The target is a PqqD family protein from Muribaculaceae.

Target sequence: MDLLNLILKRKKYRMITLHTINDEPIFVVEVRGLLFWHVVKSFESDDAAYARNCAEELLDTLNEEIL

Starting minibinder: SLASLSPSQRETAAMAYYAIYRAQNPPPDEEPIEGDEDARGFSRSTVGAVRELVRRAADDPSEMRLVGRILSGNPELYRLFERLHPREARRAAQ

The predicted pose of the binder on its target:
């Protein structure tokens, strides 16, 4: 997968933001699979800025580990 | 509210909201499924999200009911859930 993503110049990991019915944010880090995207981890907190920062730190760590 | 849920329920809720997001925002590089009557019209990422959600909640009736409650916010996705996982959908409705 890593070599294929490099050749195709596409991201292996990304972050999206979801909202509950009560408008509570959830930050999700995804990984690209062969057939579809998979959830790596979701982050939520009473402190939304903290949850977002945790998701961004995970995303940065995962992107730094790519070949 | 997420604040009233256990840590396990929060993860299940997050996965349920993720399935709704994927249904509403199919990845542009995925073609809608055509050959499978039960999944027809959905992206593979949406079907995969539902499968993983159900697998997570399979052993806990309270979590499966939470799944059903959240997915009911998207009727088309709820019908996909019922078609793909009829036993779990019956449990979710209890």
């Amino acid at each position: 997968m890593d070599l294929l993503n490099l050749i195709l110049k596409r991201k292996k990991y990304r972050m999206i933001t979801l909202h509950t019915i009560n408008d509570e944010p959830i930050f999700v880090v995804e990984v690209r699979g062969l057939l579809f995207w998979h959830v790596v981890k979701s982050f939520e907190s009473d402190d939304a800025a903290y949850a977002r920062n945790c998701a961004e730190e995970l995303l940065d760590t995962l992107n730094e580990e790519i070949l | 509210s997420l604040a009233s849920l256990s840590p396990s329920q929060r993860e299940t809720a997050a996965m349920a909201y993720y399935a709704i997001y994927r249904a509403q925002n199919p990845p542009p590089d995925e073609e809608p499924i055509e050959g499978d009557e039960d999944a027809r019209g959905f992206s593979r990422s949406t079907v995969g999200a539902v499968r993983e959600l159900v697998r997570r909640a399979a052993d806990d009736p309270s979590e499966m009911r939470l799944v059903g409650r959240i997915l009911s916010g998207n009727p088309e996705l709820y019908r996909l859930f019922e078609r793909l996982h009829p036993r779990e959908a019956r449990r979710a409705a209890q």

All structures and binding effects here are model predictions, not experimental findings.

The first round gives the binder asparagine in place of Ser1, isoleucine in place of Leu2 and tryptophan in place of Ser45. Ser1 hydrogen-bonds to target Glu24, Leu2 rests against target Thr20, Glu24, Ile26 and Glu44, and Ser45 hydrogen-bonds to the backbone of target Trp37. Would adopting this variant improve predicted binding? No, it is a large setback. No reliable complex emerges, and the blame cannot be divided among the replacements.

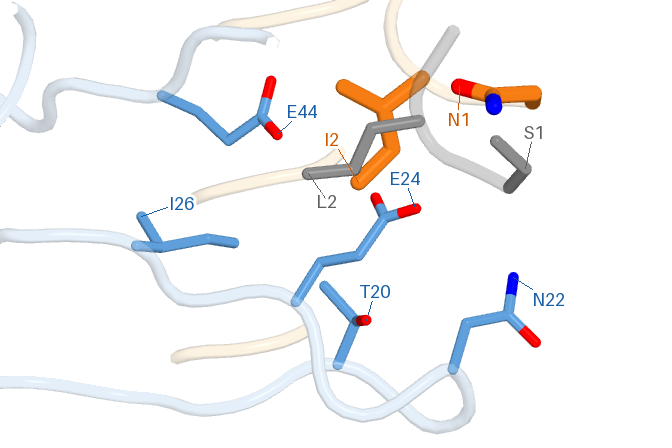
Binder Asn1 and Ile2 near target Thr20, Glu24, Ile26 and Glu44, with old side chains gray, new ones orange and target residues blue. Dashes in these pictures mark polar contacts in a single prediction; the text follows the consensus of the predictions, so the two can differ.

Binder Tyr18, on the first helix, covers the target's strand residues Ile16, Val28, Glu30 and Val39 and hydrogen-bonds to that glutamate. If the running best acquires leucine in its place, which way does predicted binding move? Sharply downward. The model cannot place the binder with confidence, probably because leucine lacks both the broad ring and the hydroxyl.

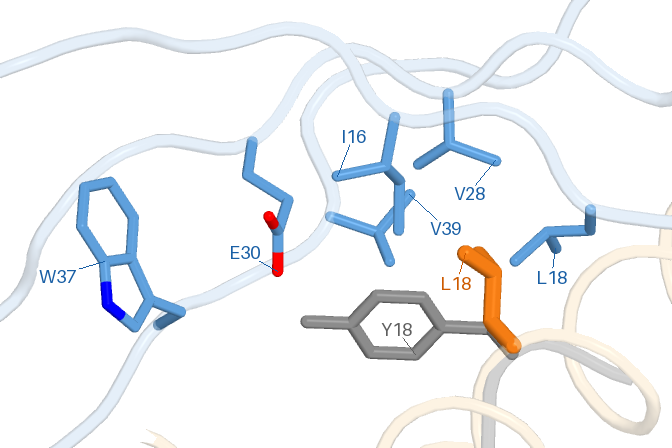
Leucine in place of binder Tyr18, overlaid on the earlier pose, near target Ile16, Val28, Glu30 and Val39.

Binder Ala3 grazes target Glu24 and Asp46, binder Asp29 forms a salt bridge with target Arg32, and binder Glu30 lies against target Phe36. Is predicted binding diminished with glycine in place of Ala3, glutamate in place of Asp29 and aspartate in place of Glu30? Yes, it is. Glu29 keeps the bridge, but Gly3 makes no lasting contact and Asp30 hardly reaches Phe36. Binder Pro27 and Ser45 also lose target Trp37, with Ser45 shifting to Phe36. The shorter side chain at 30 is one possible cause.

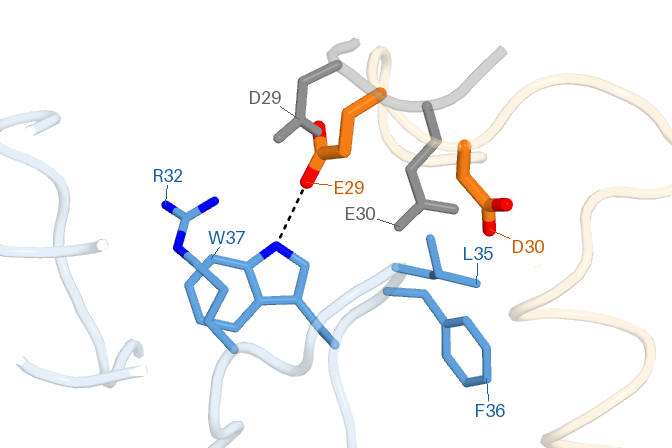
Binder Glu29 and Asp30 near target Arg32, Phe36 and Trp37.

Binder Leu2 sits in a loop against target Thr20, Ile26 and Glu44, and also touches Glu24, bonding to it through the backbone. Would phenylalanine in its place improve predicted binding? No, it is a setback. The ring loses Glu24, and binder Arg10 no longer nestles against Glu44, although binder Tyr17 gains Ile26. The site seems to fit leucine better than a rigid ring.

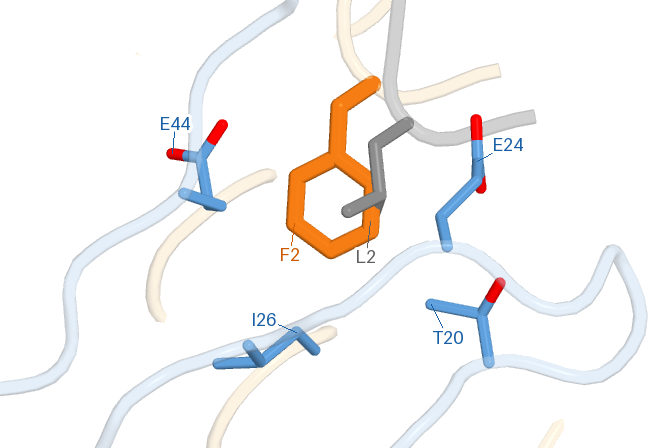
Phenylalanine in place of binder Leu2 beside target Thr20, Glu24, Ile26 and Glu44.

Suppose the binder instead acquires tyrosine in place of Leu2, at the same patch. Where does predicted binding go? Steeply downward. Tyrosine retains only target Thr20 and Glu44, and binder Ser1 loses its hydrogen bond to target Glu24. The hydroxyl probably makes an awkward ring harder still to accommodate.

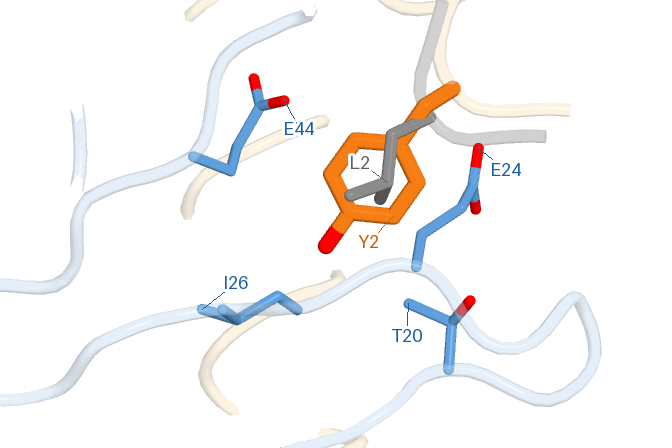
Tyrosine in place of binder Leu2 beside target Thr20, Glu24, Ile26 and Glu44.

Binder Arg22 forms a salt bridge with target Glu30 while lying near the like-charged target Arg14. Binder Glu30 leans on target Phe36, which binder Gly48 just brushes. Is predicted binding diminished with valine in place of Arg22, aspartate in place of Glu30 and serine in place of Gly48? Yes, greatly. No dependable arrangement is found. Losing the bridge may matter, but this round does not isolate it.

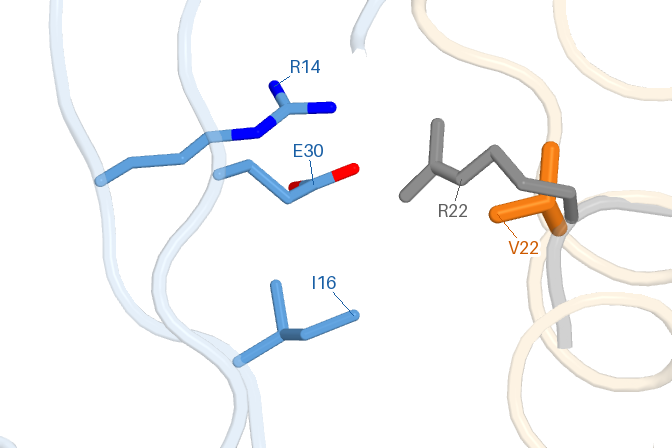
Valine in place of binder Arg22, overlaid on the earlier pose, near target Arg14, Ile16 and Glu30.

Binder Glu76, on the fourth helix, has no lasting contact with the target. Would serine in its place improve predicted binding? No, it is a lateral change, and the running best stays. Serine is equally uninvolved, which likely explains the result, and binder Arg10 eases away from target Glu44 at no evident cost.

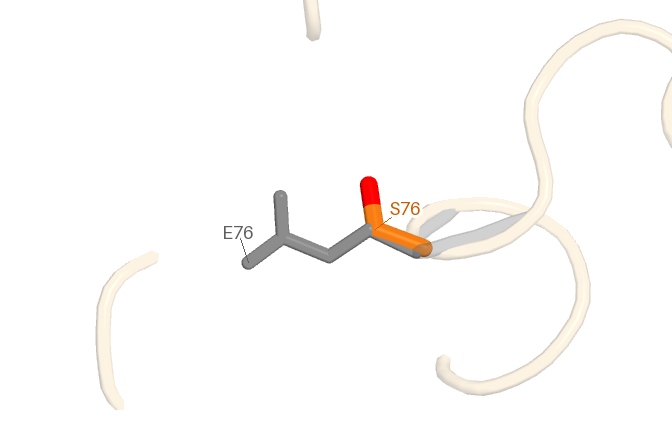
Serine in place of binder Glu76, with no target residue close enough to draw.

Binder Ala3 skims target Glu24 and Asp46, binder Ser4 makes no regular contact, and binder Pro27 rests on target Trp37. With methionine in place of Ala3, glycine in place of Ser4 and aspartate in place of Pro27, which way does predicted binding move? Upward, and all three are carried forward. Asp27 forms a salt bridge with target Arg14, Met3 brushes target Asp46, and Gly4 stays clear. Binder Met15, Tyr17 and Arg44 gain target Val39, Ile26 and Leu35 respectively, while binder Leu2 loses Glu24 and Arg10 loosens from Glu44. The new charge pair is a plausible contributor, though no replacement can take sole credit.

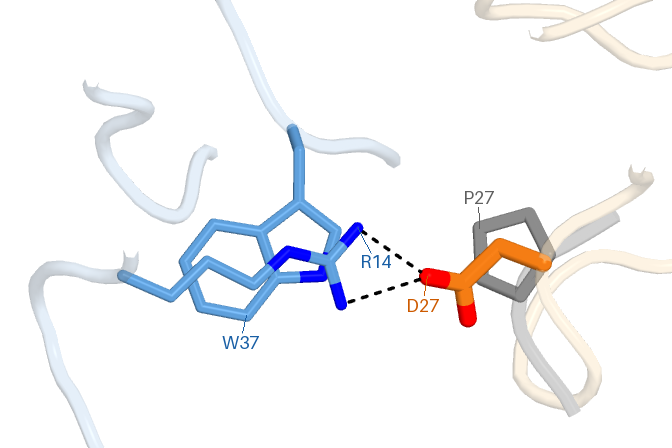
Aspartate in place of binder Pro27 near target Arg14 and Trp37.

In this running best, binder Leu2 touches target Thr20 and Glu44, binder Arg22 pairs with target Glu30, and binder Glu30 meets target Phe36. Is predicted binding diminished with tyrosine in place of Leu2, glycine in place of Arg22 and methionine in place of Glu30? Yes, severely. The binder's position becomes uncertain. Tyr2 has already fared badly alone, and glycine removes a salt bridge and tends to weaken helices, so methionine's own effect is unknown.

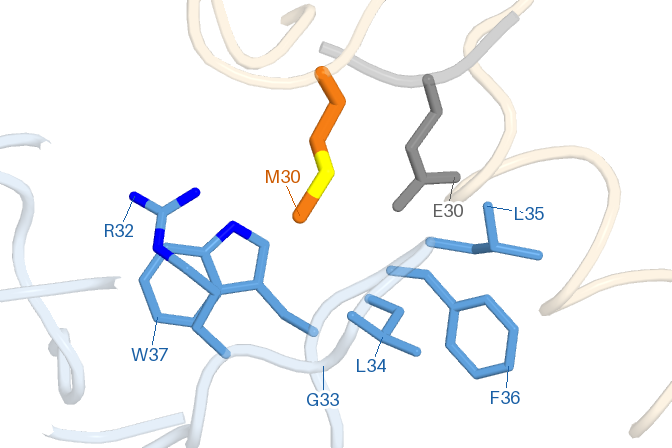
Methionine in place of binder Glu30 near target Arg32, Leu35, Phe36 and Trp37.

Binder Ser1 hydrogen-bonds to target Glu24, binder Ala14 touches target Ile26, and binder Tyr18 spans target Ile16, Leu18, Val28, Glu30 and Val39. Would threonine in place of Ser1, methionine in place of Ala14 and leucine in place of Tyr18 improve predicted binding? No, they are a setback. Thr1 keeps the hydrogen bond and Met14 adds target Leu18, but the new leucine holds only target Leu18 and Val39, and binder Asp27 loses its salt bridge. The extra nonpolar contact apparently cannot make up for the missing tyrosine.

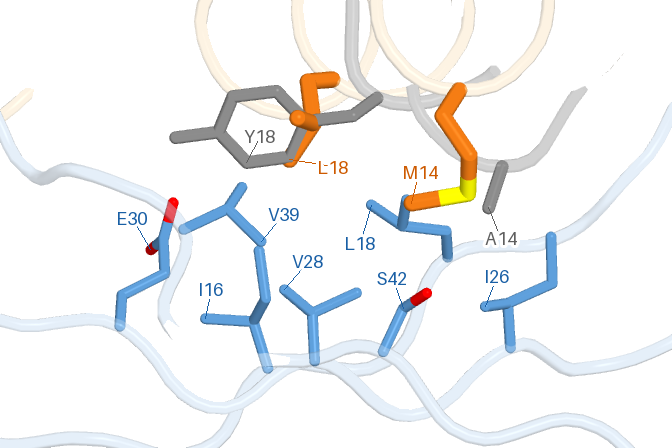
Binder Met14 and Leu18 near target Ile16, Leu18, Ile26, Val28, Glu30 and Val39.

Binder Asp29 now only grazes target Arg32. If the running best acquires glutamate in its place, which way does predicted binding move? Upward, and the replacement is kept. Glu29 makes a salt bridge with Arg32, presumably because its extra methylene carries the charge within reach. The earlier loss involving Glu29 may therefore have come from its companion replacements.

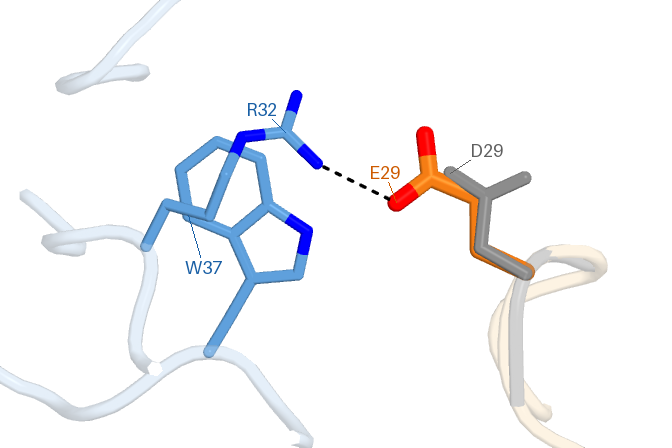
Glutamate in place of binder Asp29 near target Arg32 and Trp37.

Binder Ser1 hydrogen-bonds to target Glu24, while binder Glu30 and Ser45 both touch target Phe36. Is predicted binding diminished with alanine in place of Ser1, serine in place of Glu30 and glutamate in place of Ser45? Yes, greatly. Ala1 still bonds to Glu24 through the backbone, and Glu45 keeps Phe36 while adding contact and a hydrogen bond with target Trp37. Ser30 only skims target Leu35 and Phe36, which may contribute, but the contacts do not explain so large a drop.

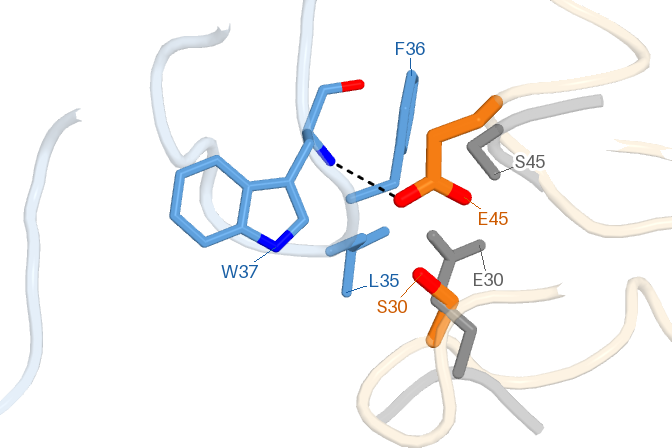
Binder Glu45 and Ser30 near target Leu35, Phe36 and Trp37.

Binder Tyr17 lies across target Thr20, Ile21 and Ile26. Would valine in its place improve predicted binding? No, it is a major setback. The model finds no convincing complex. Valine is probably too short to cover this patch, and its branched shape suits a helix poorly.

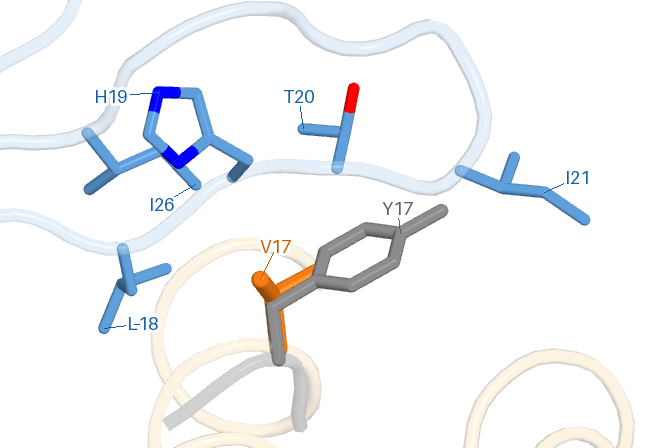
Valine in place of binder Tyr17, overlaid on the earlier pose, near target Thr20, Ile21 and Ile26.

Binder Arg22 lies between an attractive charge, target Glu30, and a repulsive one, target Arg14. With glutamate in its place, which way does predicted binding move? Far downward. No binding mode is well supported. Any attraction to Arg14 seems outweighed by turning the salt bridge with Glu30 into a repulsion.

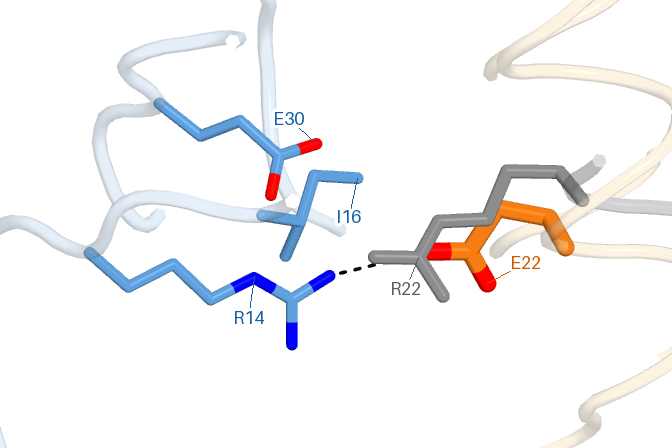
Glutamate in place of binder Arg22 near target Arg14, Ile16 and Glu30.

Binder Tyr21 rests on target Ile16 and Leu18. Is predicted binding diminished with leucine in its place? Yes, heavily. The binder is no longer placed reliably, suggesting that this nonpolar strand surface needs the ring's reach and breadth as well as hydrophobicity.

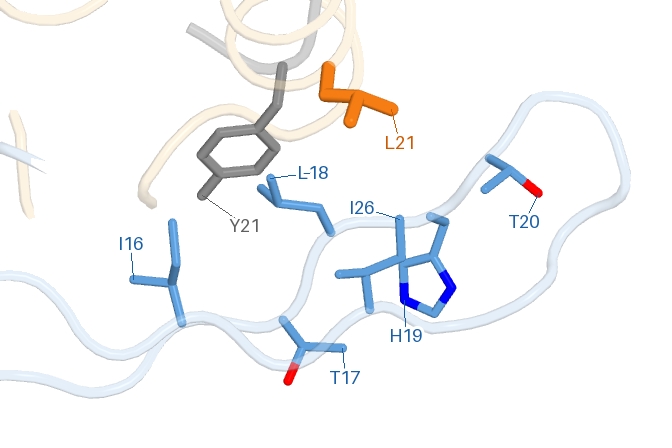
Leucine in place of binder Tyr21 near target Ile16 and Leu18.

Binder Arg10, which began in a salt bridge with target Glu44, now meets it only lightly. Would glutamate in its place improve predicted binding? No, it is a large setback. No trustworthy complex results. Even a light contact can be sensitive to charge, and the new acid likely repels Glu44.

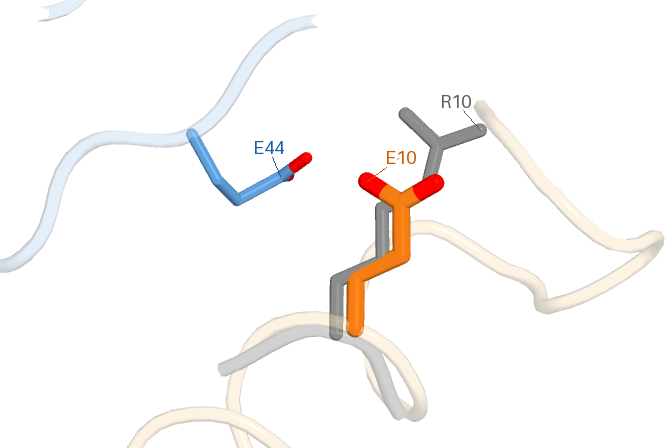
Glutamate in place of binder Arg10, overlaid on the earlier pose, near target Glu44.

Binder Glu30 sits in a loop against target Phe36. If proline takes its place, where does predicted binding go? Sharply downward. Pro30 has no lasting contact, binder Asp27 and Glu29 lose their salt bridges, and binder Met15 leaves target Val39. Binder Leu2 and Arg10 regain contacts with target Glu24 and Glu44, evidently too little to compensate. Proline's constrained backbone probably reshapes the acidic loop.

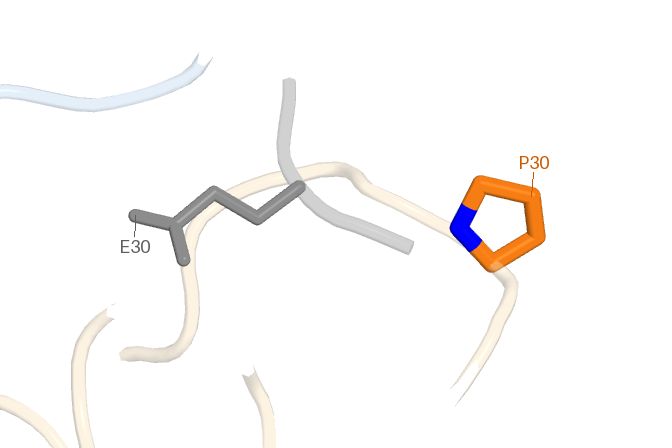
Proline in place of binder Glu30, with the old binder overlaid on the new pose and no target residue close enough to draw.

Binder Leu2 contacts target Thr20, Ile26 and Glu44, binder Met3 lies against target Asp46, and binder Glu29 pairs with target Arg32. Is predicted binding diminished with isoleucine in place of Leu2, alanine in place of Met3 and lysine in place of Glu29? Yes, drastically. The model settles on no clear arrangement. Lysine would be expected to repel Arg32, though the other replacements may share the blame.

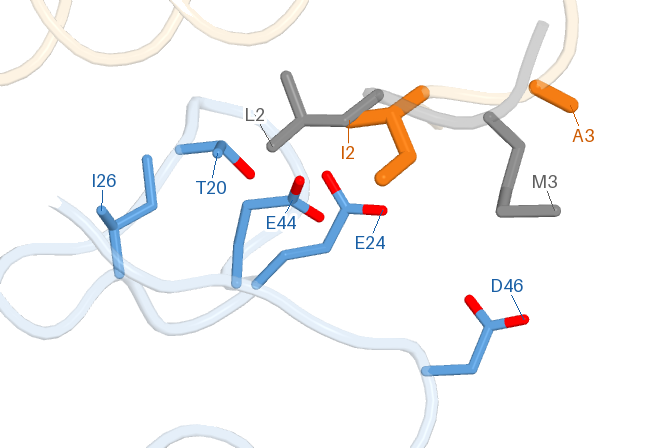
Binder Ile2 and Ala3, overlaid on the earlier pose, near target Thr20, Ile26, Glu44 and Asp46.

Binder Met3 touches target Asp46, binder Met15 covers target Val39, and binder Glu29 bridges to target Arg32. Would alanine in place of Met3, glutamate in place of Met15 and aspartate in place of Glu29 improve predicted binding? No, they are a severe setback. The complex is left in doubt. Asp29 undoes an earlier gain, and a charge against nonpolar Val39 is probably costly, but the effects cannot be separated.

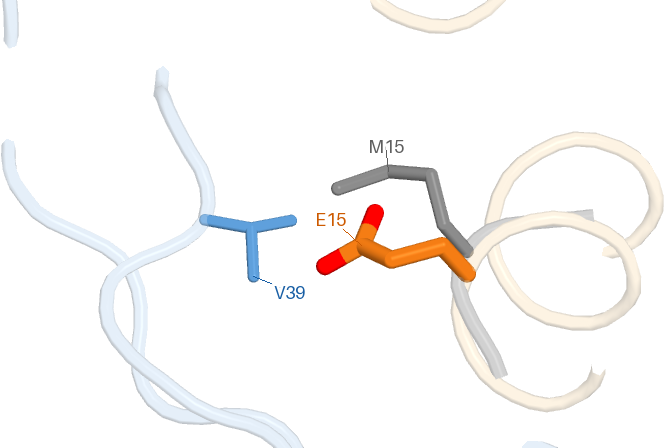
Glutamate in place of binder Met15, overlaid on the earlier pose, near target Val39.

The best design overall carries methionine in place of Ala3, glycine in place of Ser4, aspartate in place of Pro27 and glutamate in place of Asp29. It is predicted to bind far better than the start, with a confidently modelled interface.

Its sequence: SLMGLSPSQRETAAMAYYAIYRAQNPDPEEEPIEGDEDARGFSRSTVGAVRELVRRAADDPSEMRLVGRILSGNPELYRLFERLHPREARRAAQ

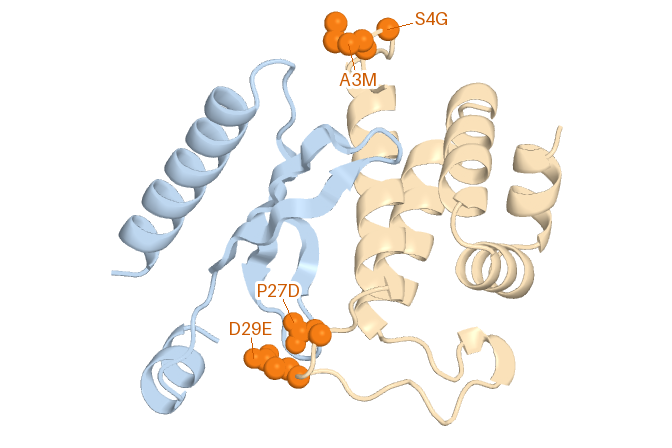
The final complex, with the target pale blue, the binder pale orange and side chains that differ from the start as orange spheres.

For this target, the predictions favor tyrosines at binder positions 17, 18 and 21, spread over the largely nonpolar surface of target Ile16, Leu18, Thr20, Ile21, Ile26, Val28 and Val39, with Tyr18 also hydrogen-bonding to target Glu30. Binder Ala14 and Met15 add to that cover, and leucine suits position 2, against target Thr20, Ile26 and Glu44.

Around this core, they favor matched charges: binder Arg22 for target Glu30, binder Arg10 near target Glu44, and an acidic binder loop in which Asp27 meets target Arg14 and the longer Glu29 reaches target Arg32. Binder Glu30 is best left against target Phe36, alongside binder Arg44 and Ser45. The predictions argue against smaller aliphatic residues in place of the tyrosines, aromatic rings at position 2, reversed charges at 10 or 22, and proline at 30.